The target was a DNA-binding XRE family transcriptional regulator from Bacteroidota.

Target sequence: MTKEELKNKIGKRIVELRTQKGWNQSDLARACGKDRQAMEKLENGKVNPTLYTLQEVASALEISLSELINF

Starting antibody Fv, with heavy (HC) and light (LC) chains each numbered sequentially: VH: QVQLVQSGAEVKKPGASVKVSCKASGYTFTSGSIHWVRQAPGQGLEWMGYILPLNGFASYHQNFKDRVTMTRDTSISTAYMELSRLRSDDTAVYYCARIDPEVGMSTGFAIWGQGTTVTVSS VL: DIVMSQSPSSLSASVGDRVTITCKSSQSLLYEKSGINRLAWYQQKPGKSPKLLIYWASNRESGVPDRFSGSGSGTDFTLTISSLQPEDFATYYCQQTAGGTTFGQGTKLEIK

Modelled complex:
Amino acid sequence: MTKEELKNKIGKRIVELRTQKGWNQSDLARACGKDRQAMEKLENGKVNPTLYTLQEVASALEISLSELINF
Amino acid sequence: QVQLVQSGAEVKKPGASVKVSCKASGYTFTSGSIHWVRQAPGQGLEWMGYILPLNGFASYHQNFKDRVTMTRDTSISTAYMELSRLRSDDTAVYYCARIDPEVGMSTGFAIWGQGTTVTVSS
Amino acid sequence: DIVMSQSPSSLSASVGDRVTITCKSSQSLLYEKSGINRLAWYQQKPGKSPKLLIYWASNRESGVPDRFSGSGSGTDFTLTISSLQPEDFATYYCQQTAGGTTFGQGTKLEIK
Repeated sequence: MTKEELKNKIGKRIVELRTQKGWNQSDLARACGKDRQAMEKLENGKVNPTLYTLQEVASALEISLSELINF
Repeated sequence: QVQLVQSGAEVKKPGASVKVSCKASGYTFTSGSIHWVRQAPGQGLEWMGYILPLNGFASYHQNFKDRVTMTRDTSISTAYMELSRLRSDDTAVYYCARIDPEVGMSTGFAIWGQGTTVTVSS
Repeated sequence: DIVMSQSPSSLSASVGDRVTITCKSSQSLLYEKSGINRLAWYQQKPGKSPKLLIYWASNRESGVPDRFSGSGSGTDFTLTISSLQPEDFATYYCQQTAGGTTFGQGTKLEIK
């Protein structure tokens, strides 16, 4: 798996899970303490997130980090 | 053993405020959310909102957003719910609760505090 | 808010009876991509905290007896107790877990 493929898989997984929770992008951004532009970049595979950034997303979605990255 | 242990019963007058605590143990306090749910005598369950201990973000149900504040202190693994401008119809048992993040998303509240009775009377 | 309606409001039954309680939501709770229905069931006894019985409409929480089962999809859901026991006297609540979270008004189960 390439770096670009991994970033895209992470972004798509986040959109899938927030949509399942009934959240739009702004809802997740607020819960993570991020501005909407930062969340948009993460969701569209435009950044390589830190492990801590992924933990913040998992906490907001009320799942484990391992469940977030289960793809 | 995962637990949520709440502060003791409170008696308040109308117009006062109450702050209920919820101490977590047996898991990493910052790994998920703490929700607050109340139940008036003989009535059903009413969701009030939640806090994310990791960063302090809170979201409130519309019915409470002008009177409720949810906070936490990560150094003692404790969440707080403060309700201001109390009325007699705020008399209820107040619960903290959480989802088990290891099971999955949208699974409901697997873990509950024991409840804190708040009585508002003149 | 998604409105949750339970029926009946109360019922009486005998030990050994099969009991059904229904819950209807004002919006679909089905997340079609994964097939998950975002609906939970709770039992609450007087003076006690609610206890989670069922999540995702049909998944039994750990430690819950297998006489409790959940079914349904979309907007219509059922909790079934296949053989009522004396310890099942309680109030039962459904909860939507799709967004903004709301509870049904409860069903009080009395044992004759």

All structures and outcomes were computed predictions, and none was confirmed by experiment.

## Variant 1: LC Y31->R

LC Y31, in CDR-L1, hydrogen-bonded to the backbone of target E16 and lay against T19 and Q20. With arginine there, predicted binding weakened sharply, and the starting design remained the reference. The antibody could not be placed reliably, so no contacts were available to explain the loss.

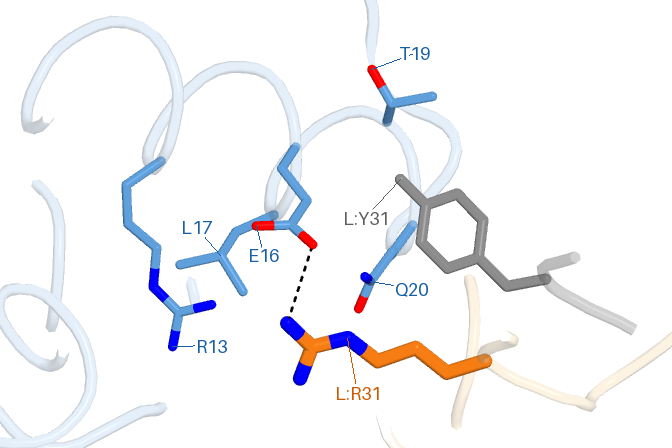
LC Y31->R is shown near target E16, T19 and Q20, with the old side chain gray, the new one orange and target residues blue. The close-ups each come from a single predicted structure, whose polar contacts are dashed; only those that persist from model to model count as bonds in the text.

## Variant 2: HC G32->Q

HC G32, in CDR-H1, only grazed target S59. Introduced into the reference, glutamine produced a loss in predicted binding and was dropped. It found no stable partner, although HC L54 gained contact with target Q55. The contacts did not explain the loss.

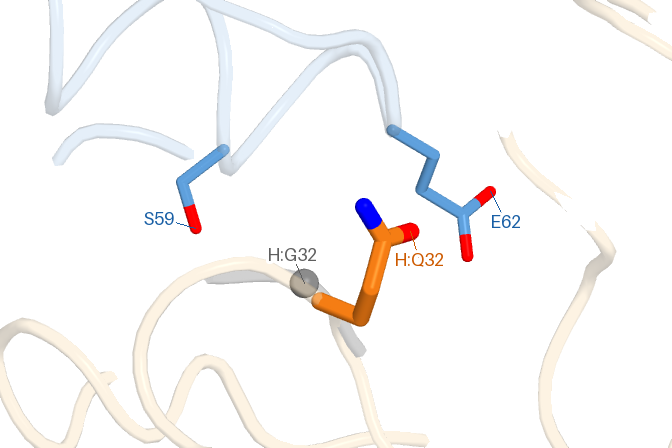
HC G32->Q is shown with target S59 and E62.

## Variant 3: LC Y31->K

Lysine replaced the LC tyrosine that engaged target E16, T19 and Q20. Adding it was expected to make binding weaker, so it was not kept. Lysine still met T19 and Q20 but lacked the E16 bond, and HC L52 and N55 lost their hold on target A31. A flexible, charged chain probably suited this helix less well than a ring.

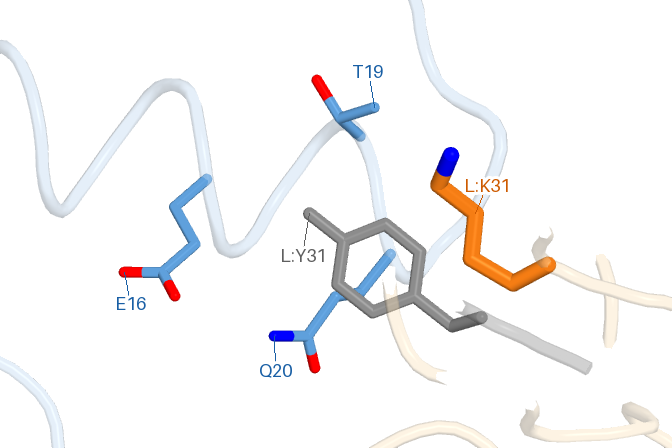
LC Y31->K is shown with target E16, T19 and Q20.

## Variant 4: HC L52->I

HC L52, in CDR-H2, rested on target A31 and A60. The computed verdict on the isoleucine variant was an improved binder, which became the reference. Isoleucine touched the same alanines, while new packing joined HC H35 to target E62, HC L54 to target Q55 and LC R38 to target Q20. HC S33 lost its hydrogen bond to target E62. Branching nearer the backbone may have seated the antibody more snugly.

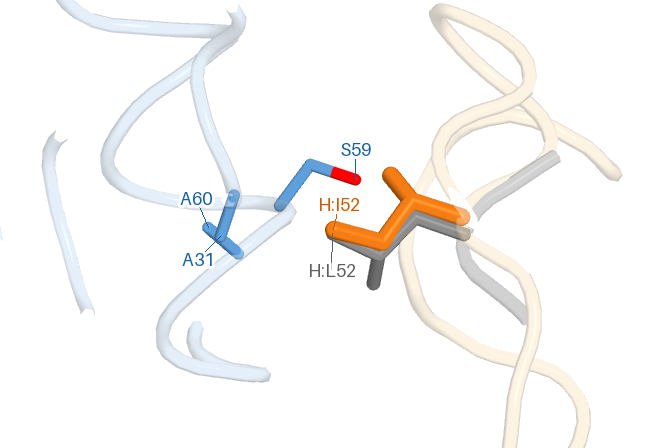
HC L52->I is shown with target A31, S59 and A60.

## Variant 5: HC P101->A

HC P101, in CDR-H3, lay against target I63. Under the alanine mutation, modelled binding was worse, and proline stayed. Alanine still reached I63, so the cost may have come from losing proline's restraint on the loop.

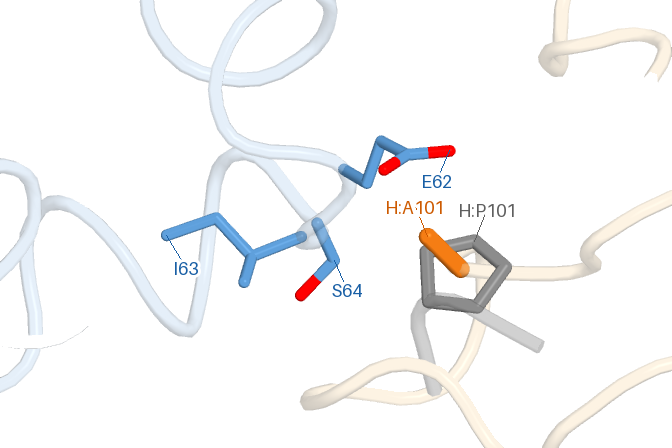
HC P101->A is shown with target E62, I63 and S64.

## Variant 6: LC R38->T

LC R38, in CDR-L1, pressed against target Q20 and hydrogen-bonded to its backbone. With threonine, predicted binding weakened greatly, and the mutation was discarded. Threonine, probably too short to bridge the gap, only brushed Q20. LC Y31 also lost its bond to target E16, HC L54 left target Y52, and LC K33 approached the like-charged target K12.

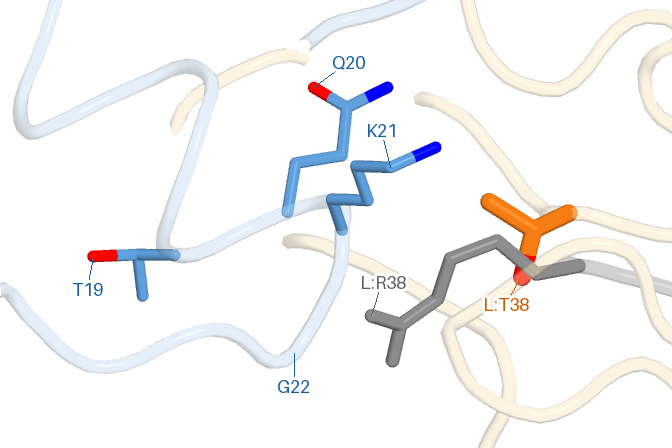
LC R38->T is shown with target T19, Q20, K21 and G22.

## Variant 7: HC M105->K

HC M105, in CDR-H3, nestled among target L17, Q20, K21, L61 and I63. Placed in the reference, lysine produced a large loss in predicted binding and was rejected. The antibody adopted a different pose, in which lysine merely skimmed K21. A positive charge was probably ill suited to a largely hydrophobic patch bordered by another lysine.

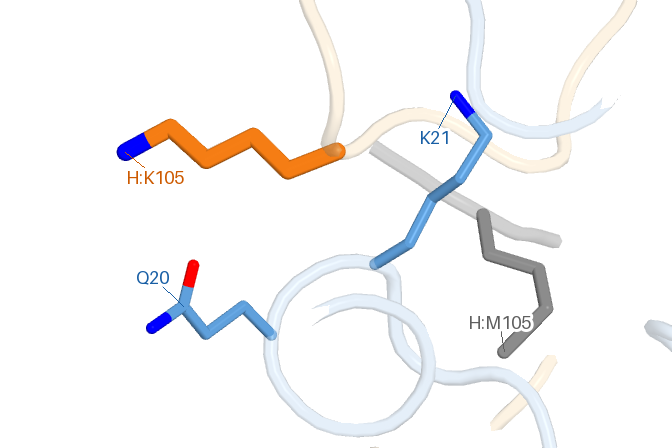
HC M105->K is shown with target Q20 and K21, the old binder overlaid on the new pose.

## Variant 8: LC Y31->F

Phenylalanine removed the hydroxyl from LC Y31, which had bonded to the target E16 backbone. The mutation was expected to leave binding essentially unchanged, and tyrosine was retained. The new ring covered target E16, T19 and Q20 without that bond. LC G99 gained a backbone bond with target K21, while HC L54 lost target Y52. The ring therefore seemed more important than the hydroxyl.

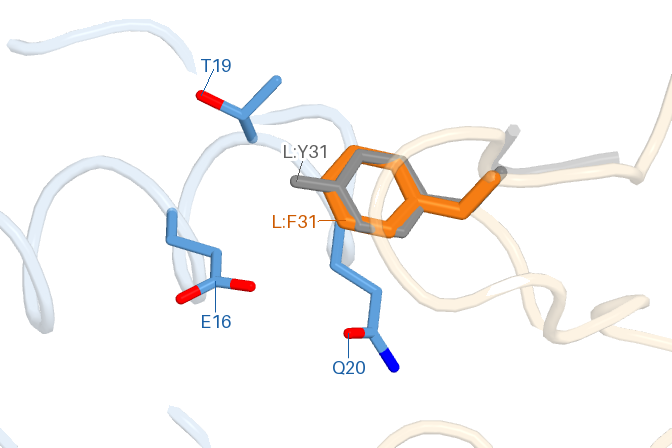
LC Y31->F is shown with target E16, T19 and Q20.

## Variant 9: HC S33->G

HC S33, in CDR-H1, touched target E62 but no longer hydrogen-bonded to it. Under the glycine mutation, predicted binding was better, and this variant became the reference. Glycine bonded to E62 through its backbone, HC I52 gained target S59, and HC L54 lost target Y52. Removing the side chain plausibly let the glutamate approach the main chain.

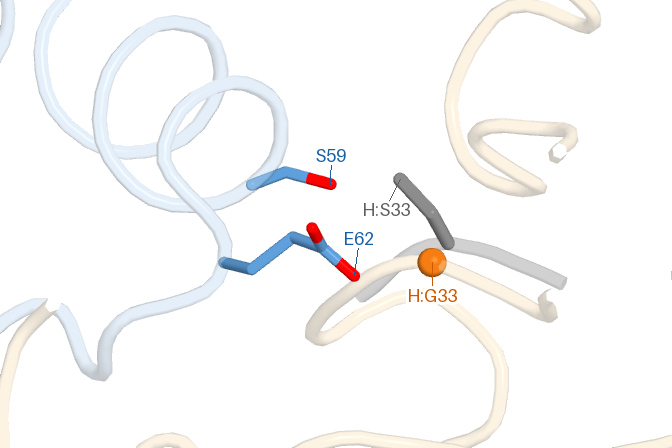
HC S33->G is shown with target S59 and E62.

## Variant 10: HC M105->P

Proline replaced the HC methionine that spanned target L17, Q20, K21, L61 and I63. The prediction was an improved binder, and it became the reference. Proline kept the L17 and I63 contacts and formed a backbone hydrogen bond to Q20. HC S106 also bonded to the Q20 backbone, LC Y31 bonded to target T19, and HC P101 packed against target S64. The nonpolar ring may have held CDR-H3 in a shape whose hydrogen bonds outweighed the lost packing.

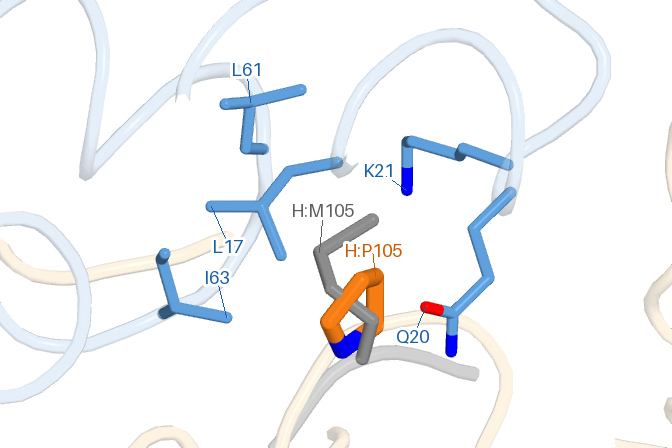
HC M105->P is shown with target L17, Q20, K21, L61 and I63.

## Variant 11: HC I99->L

HC I99, in CDR-H3, leaned on target E62. With leucine, predicted binding held steady, and the reference stood. Leucine made the same contact, suggesting that the exact branching mattered little here.

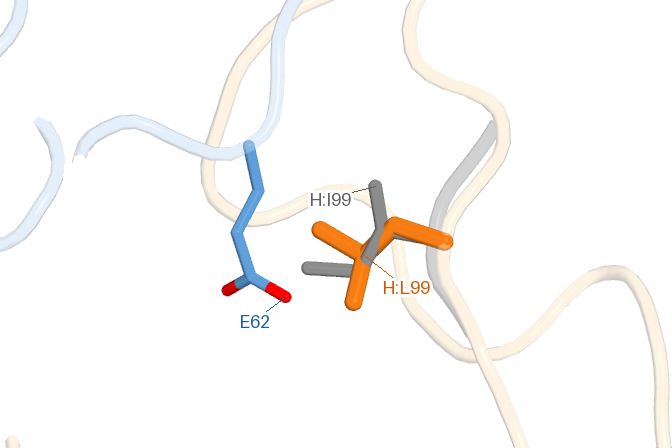
HC I99->L is shown with target E62.

## Variant 12: HC E102->R

HC E102, in CDR-H3, hydrogen-bonded to target S64. Introduced into the reference, arginine produced no net change in modelled binding and was not adopted. It made only glancing contact with target S64 and E67. Tolerance of this charge reversal suggested that the original bond contributed little.

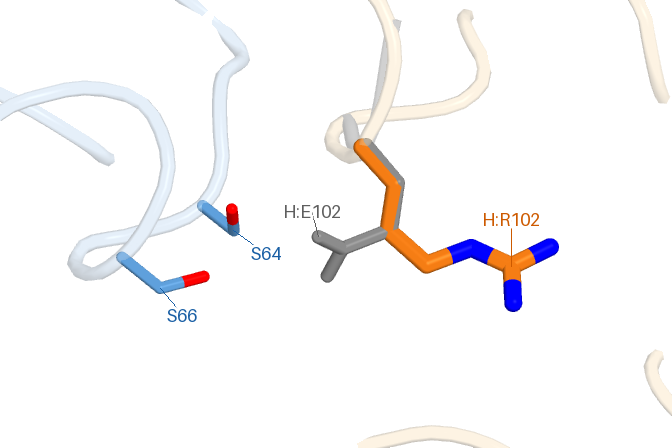
HC E102->R is shown with target S64 and S66.

## Variant 13: LC R38->Y

Tyrosine replaced the LC arginine that held the backbone of target Q20. Adding it was expected to make binding much weaker, so arginine stayed. Tyrosine still touched Q20 and hydrogen-bonded to it, though not to its backbone. HC P105 and S106 lost their bonds to Q20, and HC P101 lost its packing against target S64. The bulky ring probably disturbed the network that both chains formed around Q20.

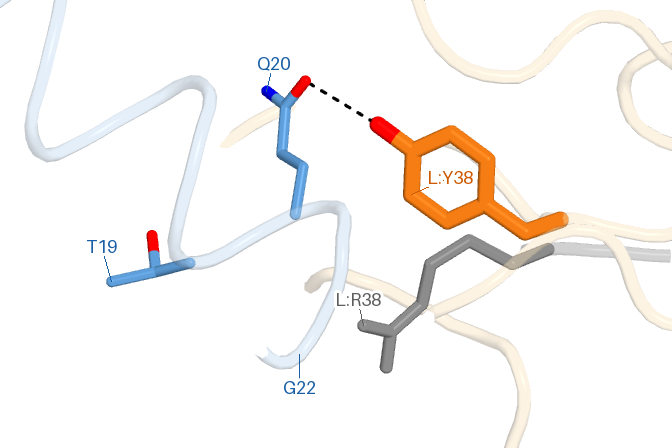
LC R38->Y is shown with target T19, Q20 and G22.

## Variant 14: HC Y50->M

HC Y50, in CDR-H2, scarcely reached target W23. Under the methionine mutation, predicted binding was essentially unaffected, and the reference was kept. Methionine settled against target E62, but HC P101 lost its packing against target S64 and LC Y31 its bond to target T19. These changes may have cancelled out.

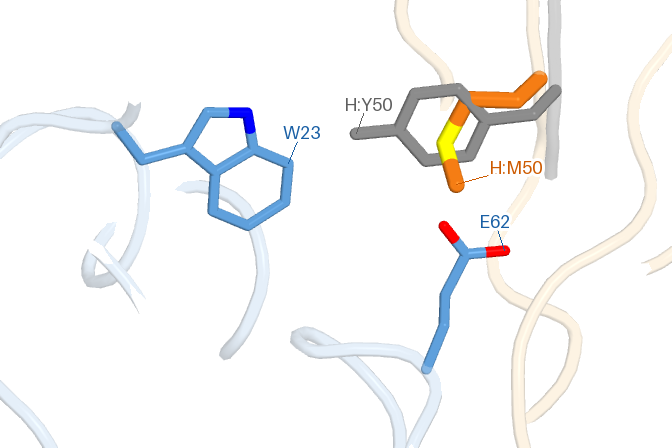
HC Y50->M is shown with target W23 and E62.

## Variant 15: HC N55->D

HC N55, in CDR-H2, hydrogen-bonded to the backbone of target A31. The computed verdict on the aspartate variant was a severely impaired binder, which was set aside. No dependable pose emerged. One plausible reason was that aspartate, lacking the amide group, could not donate a hydrogen bond to a backbone carbonyl.

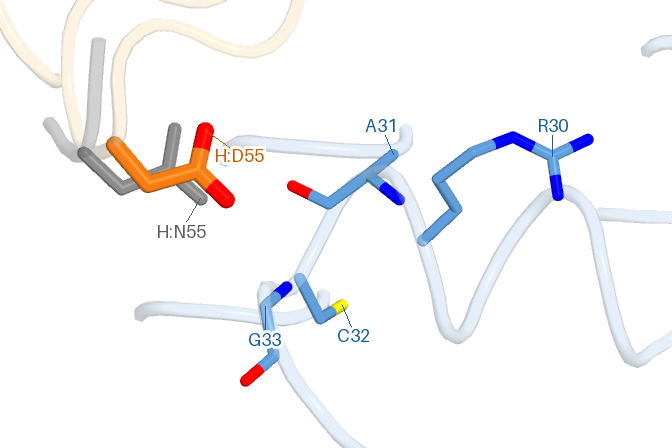
HC N55->D is shown with target R30, A31, C32 and G33.

## Variant 16: LC Y31->R

Arginine again replaced LC Y31, which now bonded to target T19 as well as the E16 backbone. With this mutation, predicted binding weakened, and tyrosine remained. Arginine kept the T19 bond and the packing against T19 and Q20, and LC I36 gained contact with Q20, but E16 was lost. Since phenylalanine had been tolerated without the E16 bond, the missing ring or added charge was the likelier cause.

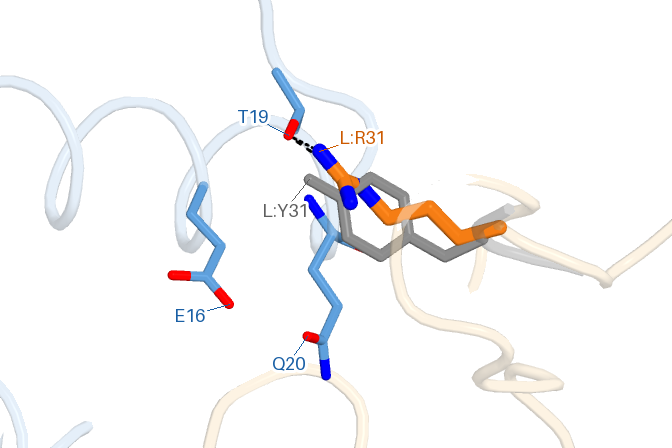
LC Y31->R is shown with target E16, T19 and Q20.

## The final design and the target's preferences

The best design was HC L52->I + HC S33->G + HC M105->P, predicted to bind far better than the starting antibody.

Final sequence: VH: QVQLVQSGAEVKKPGASVKVSCKASGYTFTSGGIHWVRQAPGQGLEWMGYIIPLNGFASYHQNFKDRVTMTRDTSISTAYMELSRLRSDDTAVYYCARIDPEVGPSTGFAIWGQGTTVTVSS VL: DIVMSQSPSSLSASVGDRVTITCKSSQSLLYEKSGINRLAWYQQKPGKSPKLLIYWASNRESGVPDRFSGSGSGTDFTLTISSLQPEDFATYYCQQTAGGTTFGQGTKLEIK

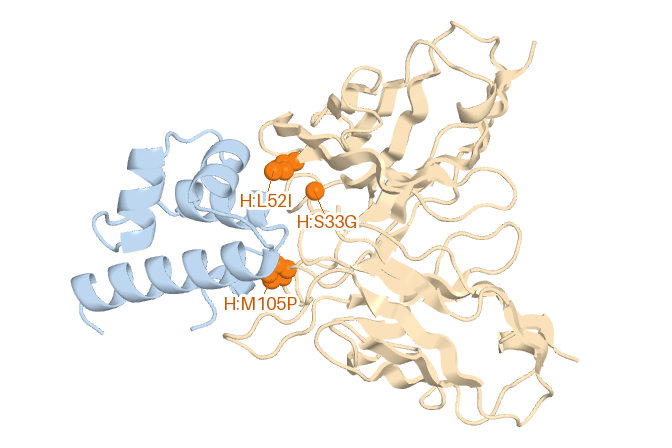
The final complex is shown with the target pale blue, the binder pale orange and side chains that differ from the start as orange spheres.

The predictions favored a binder that gripped the target helix around Q20 with both chains. They preferred an aromatic ring at LC 31, arginine at LC 38 to reach the Q20 backbone, and a nonpolar residue at HC 105 against target L17 and I63. Proline did best of those tried there, and also outperformed alanine at HC 101.

Across the rest of the site, they favored isoleucine at HC 52 over target A31 and A60, asparagine at HC 55 for the A31 backbone, and glycine at HC 33 beside target E62. HC T30, H35, L54, F57 and S106 also made contacts but were never varied, while HC 50, 99 and 102 each tolerated the replacement tried. The predictions argued against positive charge at LC 31 or HC 105, aspartate at HC 55, glutamine at HC 32, and threonine or tyrosine at LC 38.